# Substitutions in a minibinder against a clostridial acyl-ACP thioesterase

Target, an acyl-ACP thioesterase from Clostridia: MVQAGYEESRKISYFQVDGNRLMTPAALLSDLQEAAINHSDVLGYSVEYLTQKQAGWAVLNWHLEVGRMPKLGETITIQTWCEKCRRMQAIRCFSVLDEKNEVILKGISRWIFMDLEKRKPTNISEEMVLRYHSGQDSAIPGEKFLMPKEGEGVAAVIRSLEITRRDMDTNGHANNVKYLEWAMDDVPDEIYDKMQLVDVRIVYRKECVRGAEIGIKTYIKMTDQGREVLTFITDKEQAVLAEVATLWG

Starting minibinder, 63 residues: SLEEEMLKIFNGLFKFSQSDGEMSLEDKEDLLEVIEHQIHQLYDPKSDTSKRVYKKMKKKVLK

The site on the target combined nonpolar residues (Leu60, Met88, Ile112, Pro121) with many basic ones, including Lys84, Arg86, Arg87, Arg110, Lys120, Arg205 and Lys206. The binder covered these strands and loops with two helices and the loop between them.

All structures and effects described here came from computation, not from experiment. Each mutant carried two substitutions and was compared with the reference, meaning the best design up to that point.

## E26W and Q41D

In the binder's second helix, Glu26 formed a salt bridge with target Lys84, while Gln41 lay against target Lys206 and hydrogen-bonded to the Glu207 backbone. The mutant was predicted to bind far worse. It could not be placed reliably on the target, so no contacts were available to explain the loss.

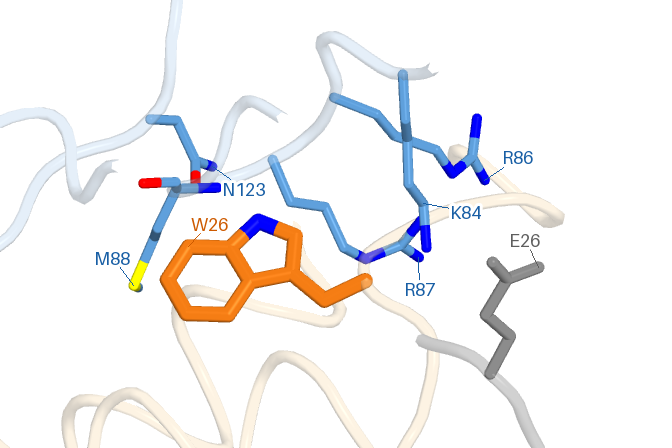
E26W laid onto the reference pose, with the old side chain gray, the new one orange, and target residues including Lys84, Arg86 and Arg87 blue. Dashes in these pictures mark polar contacts in a single prediction; the text follows the consensus of the predictions, so the two can differ.

## S17Y and H40W

Binder Ser17 made a backbone hydrogen bond with target Arg87, and His40 rested on target Arg205. This pair gave a far poorer predicted binder. Tyr17 added a bond to target Gln89 and Trp40 still met Arg205, but binder residues 16, 21 and 22 lost backbone hydrogen bonds. One or both large rings may have displaced the first helix and loop.

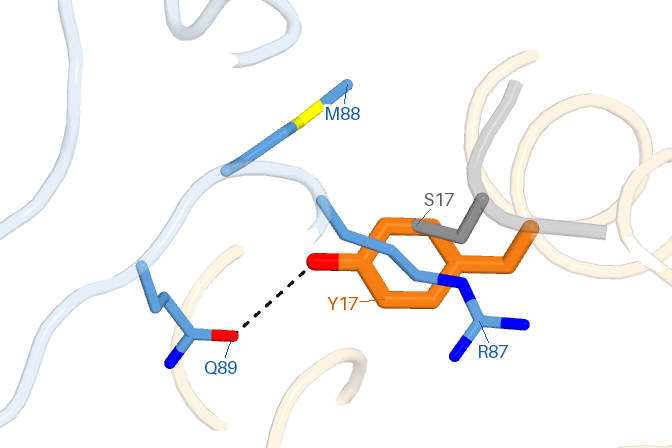
S17Y beside target Arg87, Met88 and Gln89.

## I9Y and E33I

Binder Ile9 had no steady partner, whereas Glu33 touched target Leu60 and hydrogen-bonded to Asn61 and Gln89. Together the substitutions were predicted to improve binding, and the mutant became the reference. Tyr9 reached target Lys120, and Ile33 leaned on target Arg110. Packing against the long carbon stems of these basic residues may have helped, though neither substitution was tested alone.

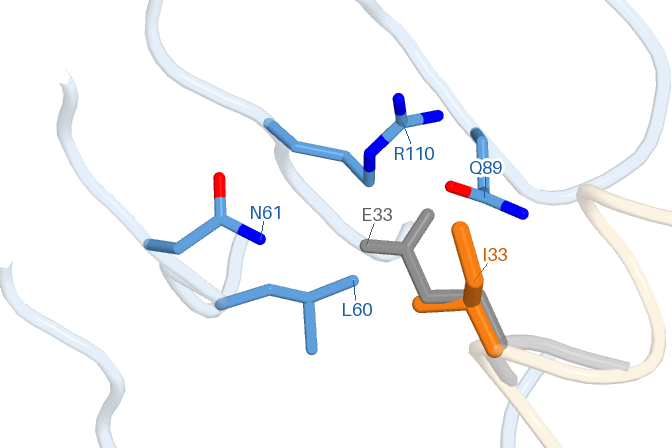
E33I among target Leu60, Asn61, Gln89 and Arg110.

## L13V and H40E

Binder Leu13 sat against target Met88 and Pro121, and His40 against target Arg205. Predicted binding hardly changed, so the reference stayed. The shorter Val13 lost Pro121, while Glu40 gained a salt bridge with Arg205 and a backbone hydrogen bond with target Lys206. A loss and a gain may have cancelled.

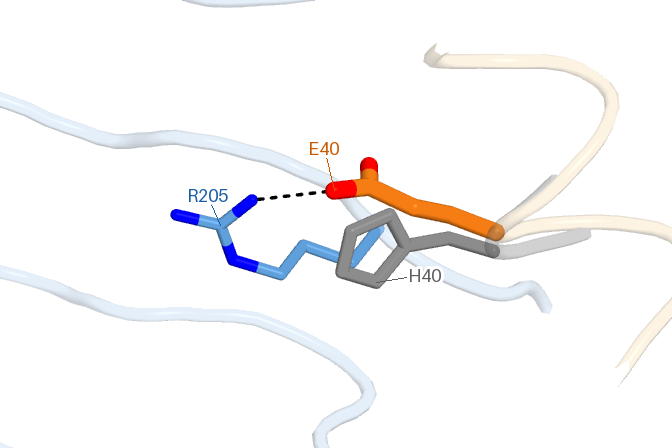
H40E next to target Arg205.

## D27E and I33E

Binder Asp27 formed salt bridges with target Arg86 and Arg87, and Ile33 contacted target Arg110. In silico, the mutant matched the reference without replacing it. Glu27 kept both bridges, suggesting that charge mattered more than length there. Glu33 recovered its original contacts, so isoleucine did not appear essential.

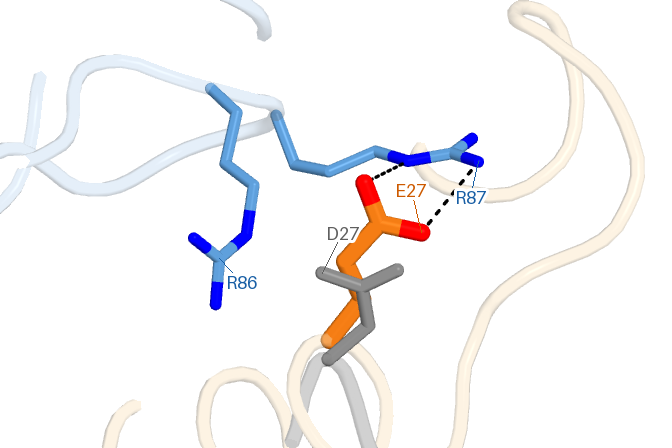
D27E with target Arg86 and Arg87.

## L13Y and Q41H

Binder Leu13 touched target Met88 and Pro121, while Gln41 engaged target Lys206 and Glu207. The mutant was expected to be a much weaker binder. Tyr13 lost Met88, and His41 made a backbone bond with Lys206 but none with Glu207. Binder Phe16 and His37 also lost contacts, as though the new rings had altered the seating of both helices.

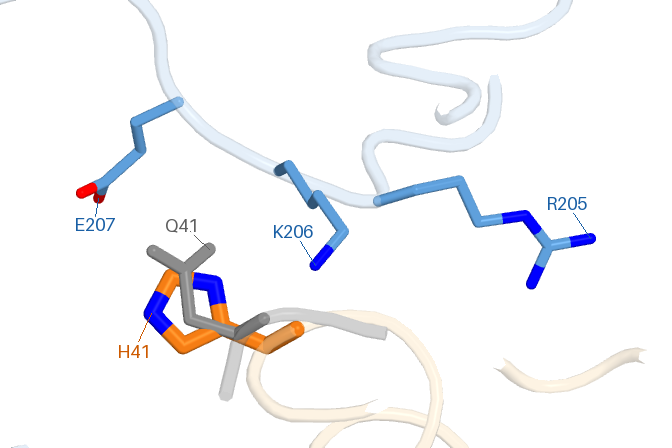
Q41H near target Arg205, Lys206 and Glu207.

## F16Q and E22P

Binder Phe16 lay across target Met88, Thr122 and Asn123, and Glu22 made a backbone hydrogen bond with target Arg87. The mutant outperformed the reference in silico and took its place. Gln16 added a hydrogen bond to Thr122, and Pro22 kept the bond with Arg87. An amide may have suited this partly polar patch, and proline may have stiffened the binder's loop.

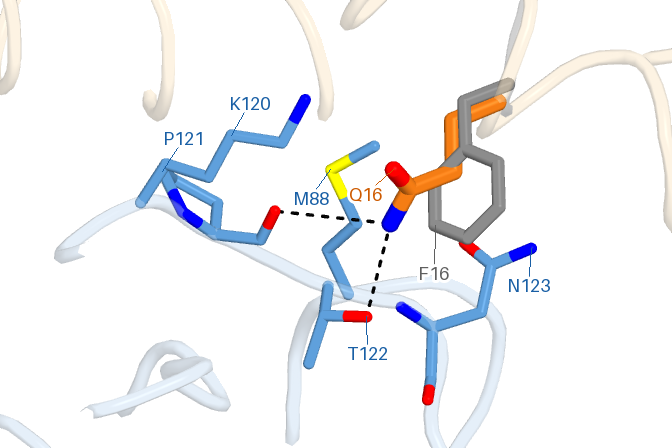
F16Q facing target Met88, Thr122 and Asn123.

## Y9G and D27S

Binder Tyr9 rested on target Lys120, and Asp27 paired with target Arg86 and Arg87. Replacing both was predicted to impair binding severely. Gly9 made no lasting contact, and Ser27 offered only a hydrogen bond to Arg86. The lost salt bridges were a likely cause, although glycine could also have destabilized the first helix.

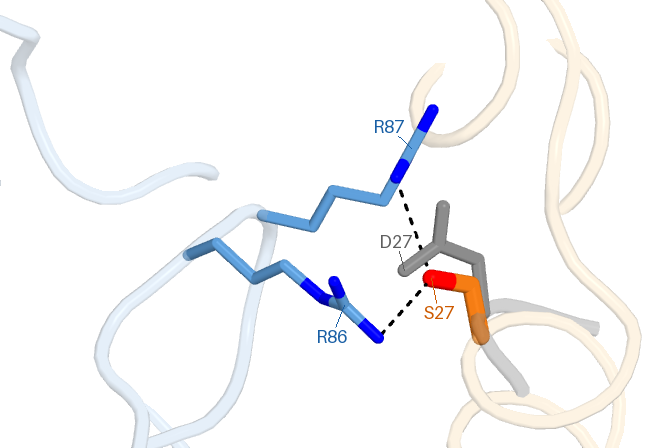
D27S beside target Arg86 and Arg87.

## Q16L and D27Y

Binder Gln16 hydrogen-bonded to target Thr122, while Asp27 bridged target Arg86 and Arg87. The result was a poorer predicted binder. Both new side chains packed against the target, but these polar interactions disappeared, as did the salt bridge from binder Asp30 to target Lys84. Added bulk apparently could not make up for them.

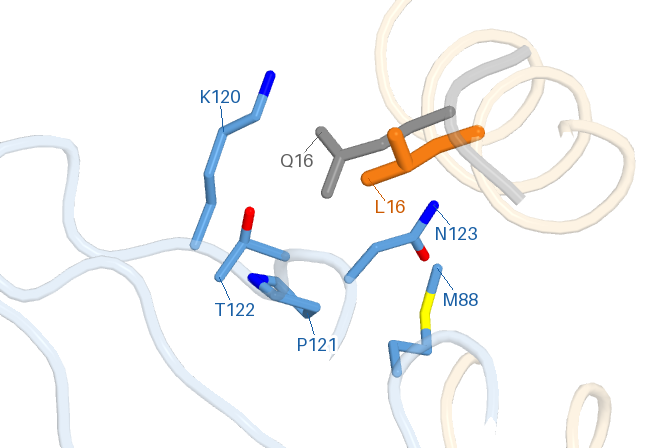
Q16L near target Met88, Thr122 and Asn123.

## D27T and L31E

Binder Asp27 held the same two target arginines, whereas Leu31 only grazed target Met88 and Gln89. This mutant underperformed in silico. Thr27 hydrogen-bonded to target Arg86, and Glu31 scarcely reached the target. An acid one helical turn away seemed unable to stand in for the one at position 27.

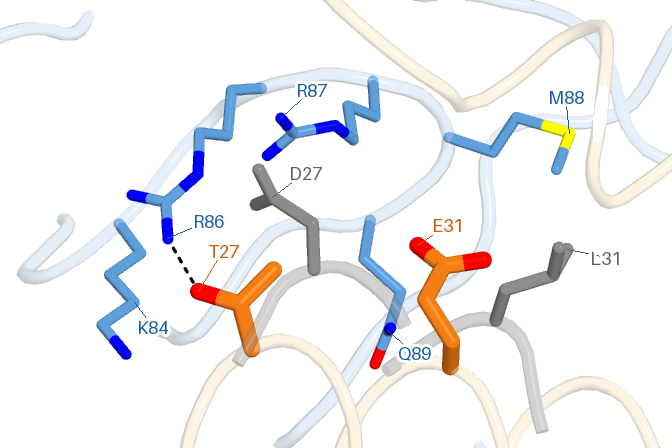
D27T and L31E with target Arg86, Arg87, Met88 and Gln89.

## M23D and H40D

Met23 in the binder's loop brushed target Arg87, and His40 lay on target Arg205. The mutant was predicted to bind about as well as the reference, which was retained. Each new aspartate formed a salt bridge with its neighboring arginine. However, binder Leu13 and Gln16 lost target Met88, and Gln16 lost its bond to target Thr122, possibly offsetting the gains.

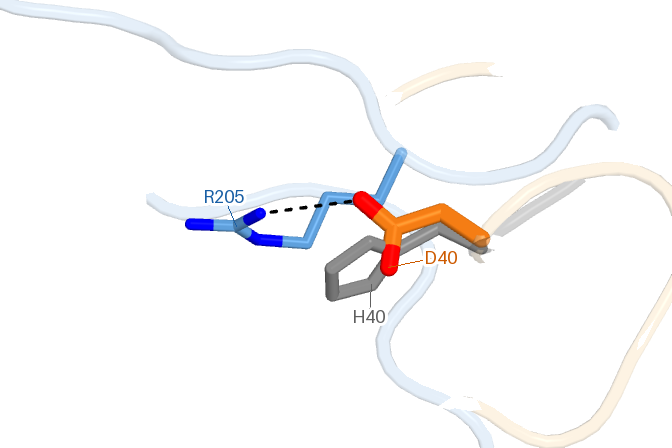
H40D beside target Arg205.

## I33K and V34T

In this reference, binder Ile33 made only glancing contact with target Leu60 and Gln89, while Val34 nestled against target Gln89, Ile112 and Pro121. Computed binding was essentially unchanged, and neither substitution was kept. Lys33 made little contact. Thr34 retained Ile112 and Pro121 and hydrogen-bonded to Gln89, probably fitting because it resembles valine in shape.

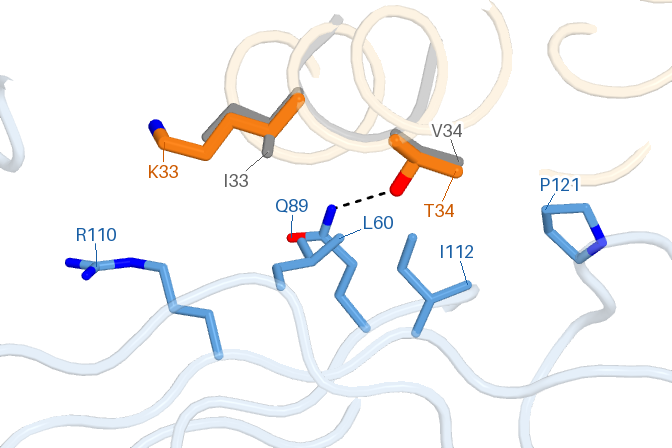
V34T and I33K among target Leu60, Gln89, Arg110, Ile112 and Pro121.

## D20I and H40D

Binder Asp20 touched target Arg87 and hydrogen-bonded to Asn123, while His40 contacted target Arg205. This mutant was a better predicted binder and became the reference. Ile20 packed against both Arg87 and Asn123, and Asp40 gained a salt bridge with Arg205 and a backbone bond with target Lys206. Since H40D had brought no net gain alongside M23D, the accompanying substitution evidently mattered, perhaps because the Met88 contacts survived this time.

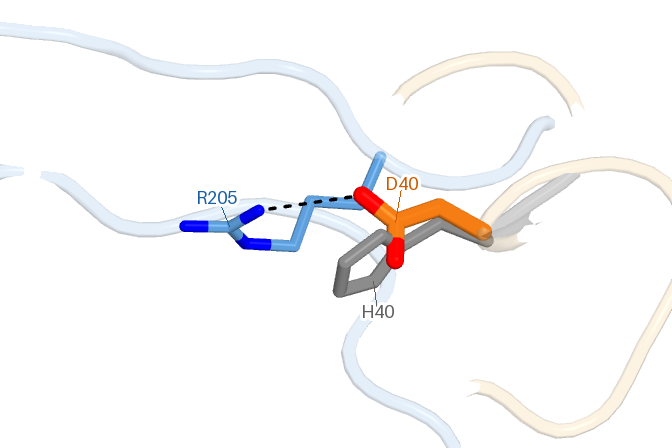
H40D facing target Arg205.

## L13I and D40P

Binder Leu13 contacted target Met88 and Pro121, and Asp40 paired with target Arg205. The substitutions left predicted binding about level and were not carried forward. Ile13 preserved both nonpolar contacts. Pro40 lost the salt bridge, while binder Gln41 gained a hydrogen bond to the Arg205 backbone. The charge at position 40 therefore seemed dispensable in this setting.

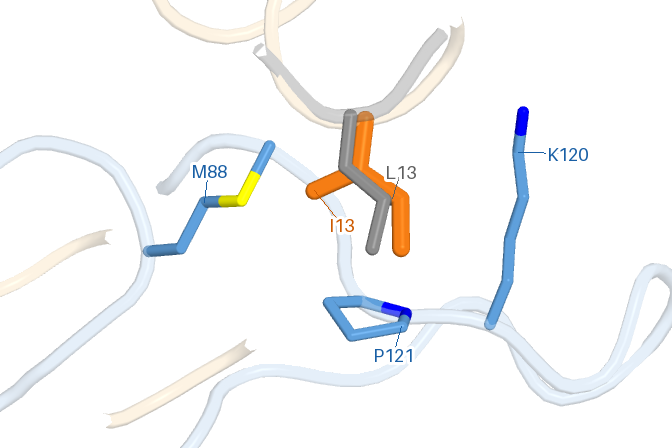
L13I with target Met88, Lys120 and Pro121.

## I20E and Q38Y

Binder Ile20 lay against target Arg87 and Asn123, and Gln38 against target Pro121. Weaker binding was predicted for this pair. Both positions kept their partners, and Glu20 added a hydrogen bond to Asn123, but binder Leu13 and Gln16 came away from target Met88. That shift may have contributed, yet it had been tolerated with M23D and H40D, so the contacts did not fully explain the result.

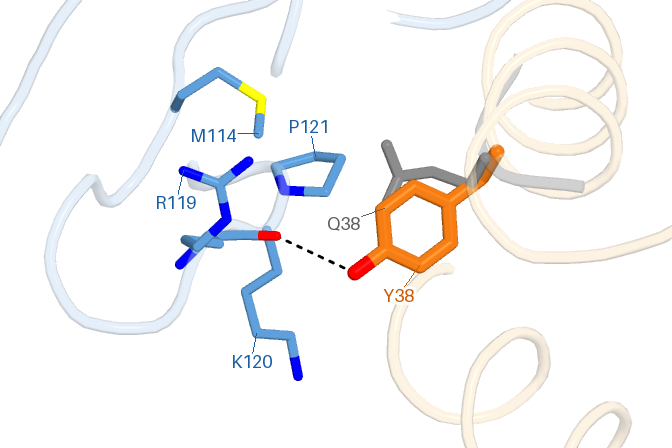
Q38Y near target Met114, Arg119, Lys120 and Pro121.

## Y9D and S17Y

Binder Tyr9 leaned on target Lys120, and Ser17 made its backbone bond with target Arg87. The mutant performed much like the reference in silico and was set aside. Asp9 hardly met Lys120, while Tyr17 kept the bond and added packing against target Arg87 and Met88, perhaps in compensation. This tolerance cast suspicion on Trp40 in the earlier S17Y mutant, although the backgrounds differed.

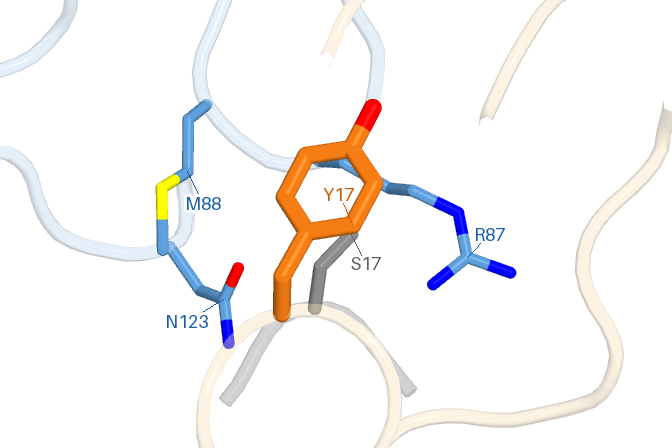
S17Y next to target Arg87, Met88 and Asn123.

## M23G and D30L

Binder Met23 lightly touched target Arg87, whereas Asp30 formed salt bridges with target Lys84 and Arg110. The mutant was predicted to bind worse. Gly23 remained peripheral, and Leu30 traded both bridges for packing against target Gln89 and Ile91. The missing charge was a plausible cause, though glycine may also have loosened the loop.

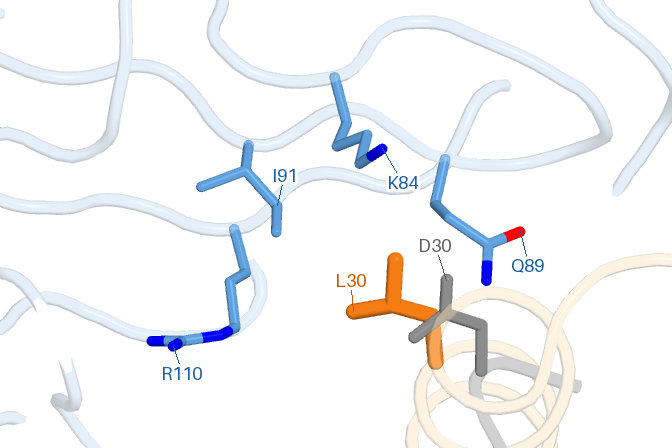
D30L among target Lys84, Gln89, Ile91 and Arg110.

## S17W and D30R

Binder Ser17 shared a backbone bond with target Arg87, and Asp30 linked target Lys84 and Arg110. This mutant underperformed by a wide margin in silico, leaving the reference in place. No trustworthy bound arrangement emerged. Arg30 may have been repelled by its basic neighbors, or Trp17 may have been too large.

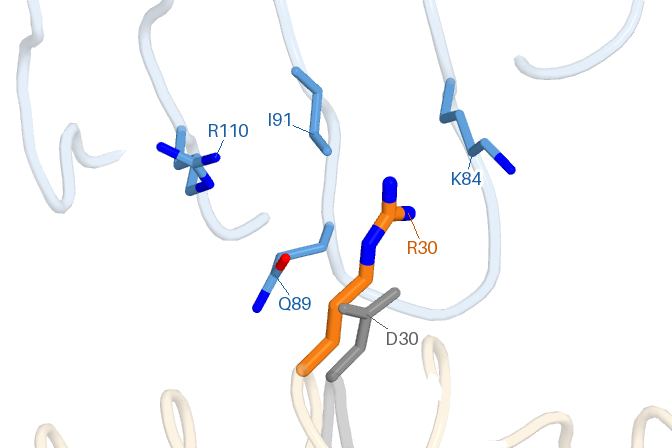
D30R with target Lys84, Gln89, Ile91 and Arg110.

## The final design

The best design overall carried I9Y, F16Q, D20I, E22P, E33I and H40D. It was predicted to bind far better than the start, and its interface was modelled with confidence.

Final sequence: SLEEEMLKYFNGLFKQSQSIGPMSLEDKEDLLIVIEHQIDQLYDPKSDTSKRVYKKMKKKVLK

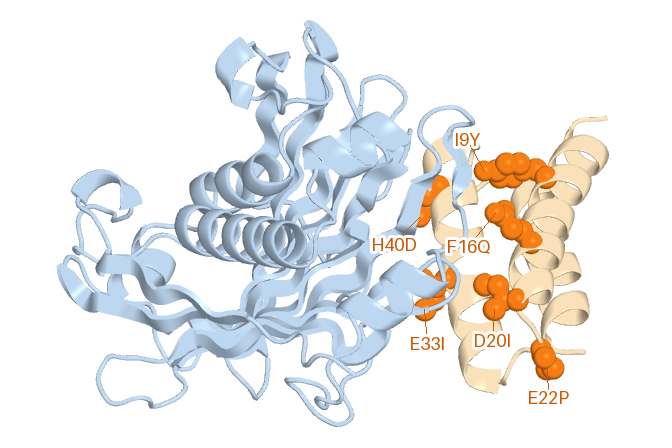
The whole final complex, with the target pale blue, the binder pale orange and the side chains that differ from the start as orange spheres.

## What this target wants from a binder

The predictions favored acids on the second helix facing the target's basic residues: Asp or Glu at position 27 for Arg86 and Arg87, Asp30 for Lys84 and Arg110, and Glu26 for Lys84. An acid at binder position 40 complemented target Arg205 but appeared optional.

They also favored medium-sized side chains for packing, with Leu or Ile at 13 against target Met88 and Pro121, Ile20 against target Arg87 and Asn123, and Val or Thr at 34 against target Ile112 and Pro121. Binder His37, which was never varied, covered target Leu60 and Ile112. Glutamines at 16 and 41 supplied hydrogen bonds, and the Pro22-containing loop held target Arg87 through backbone bonds. Binder position 33 accepted varied chemistry.

The predictions disfavored designs that removed the acid at 26, 27 or 30, replaced Gln41, or put large aromatic rings at 13, 38 or 40. Because substitutions always came in pairs, these preferences remained inferences, with the firmest support for a negative charge at position 27.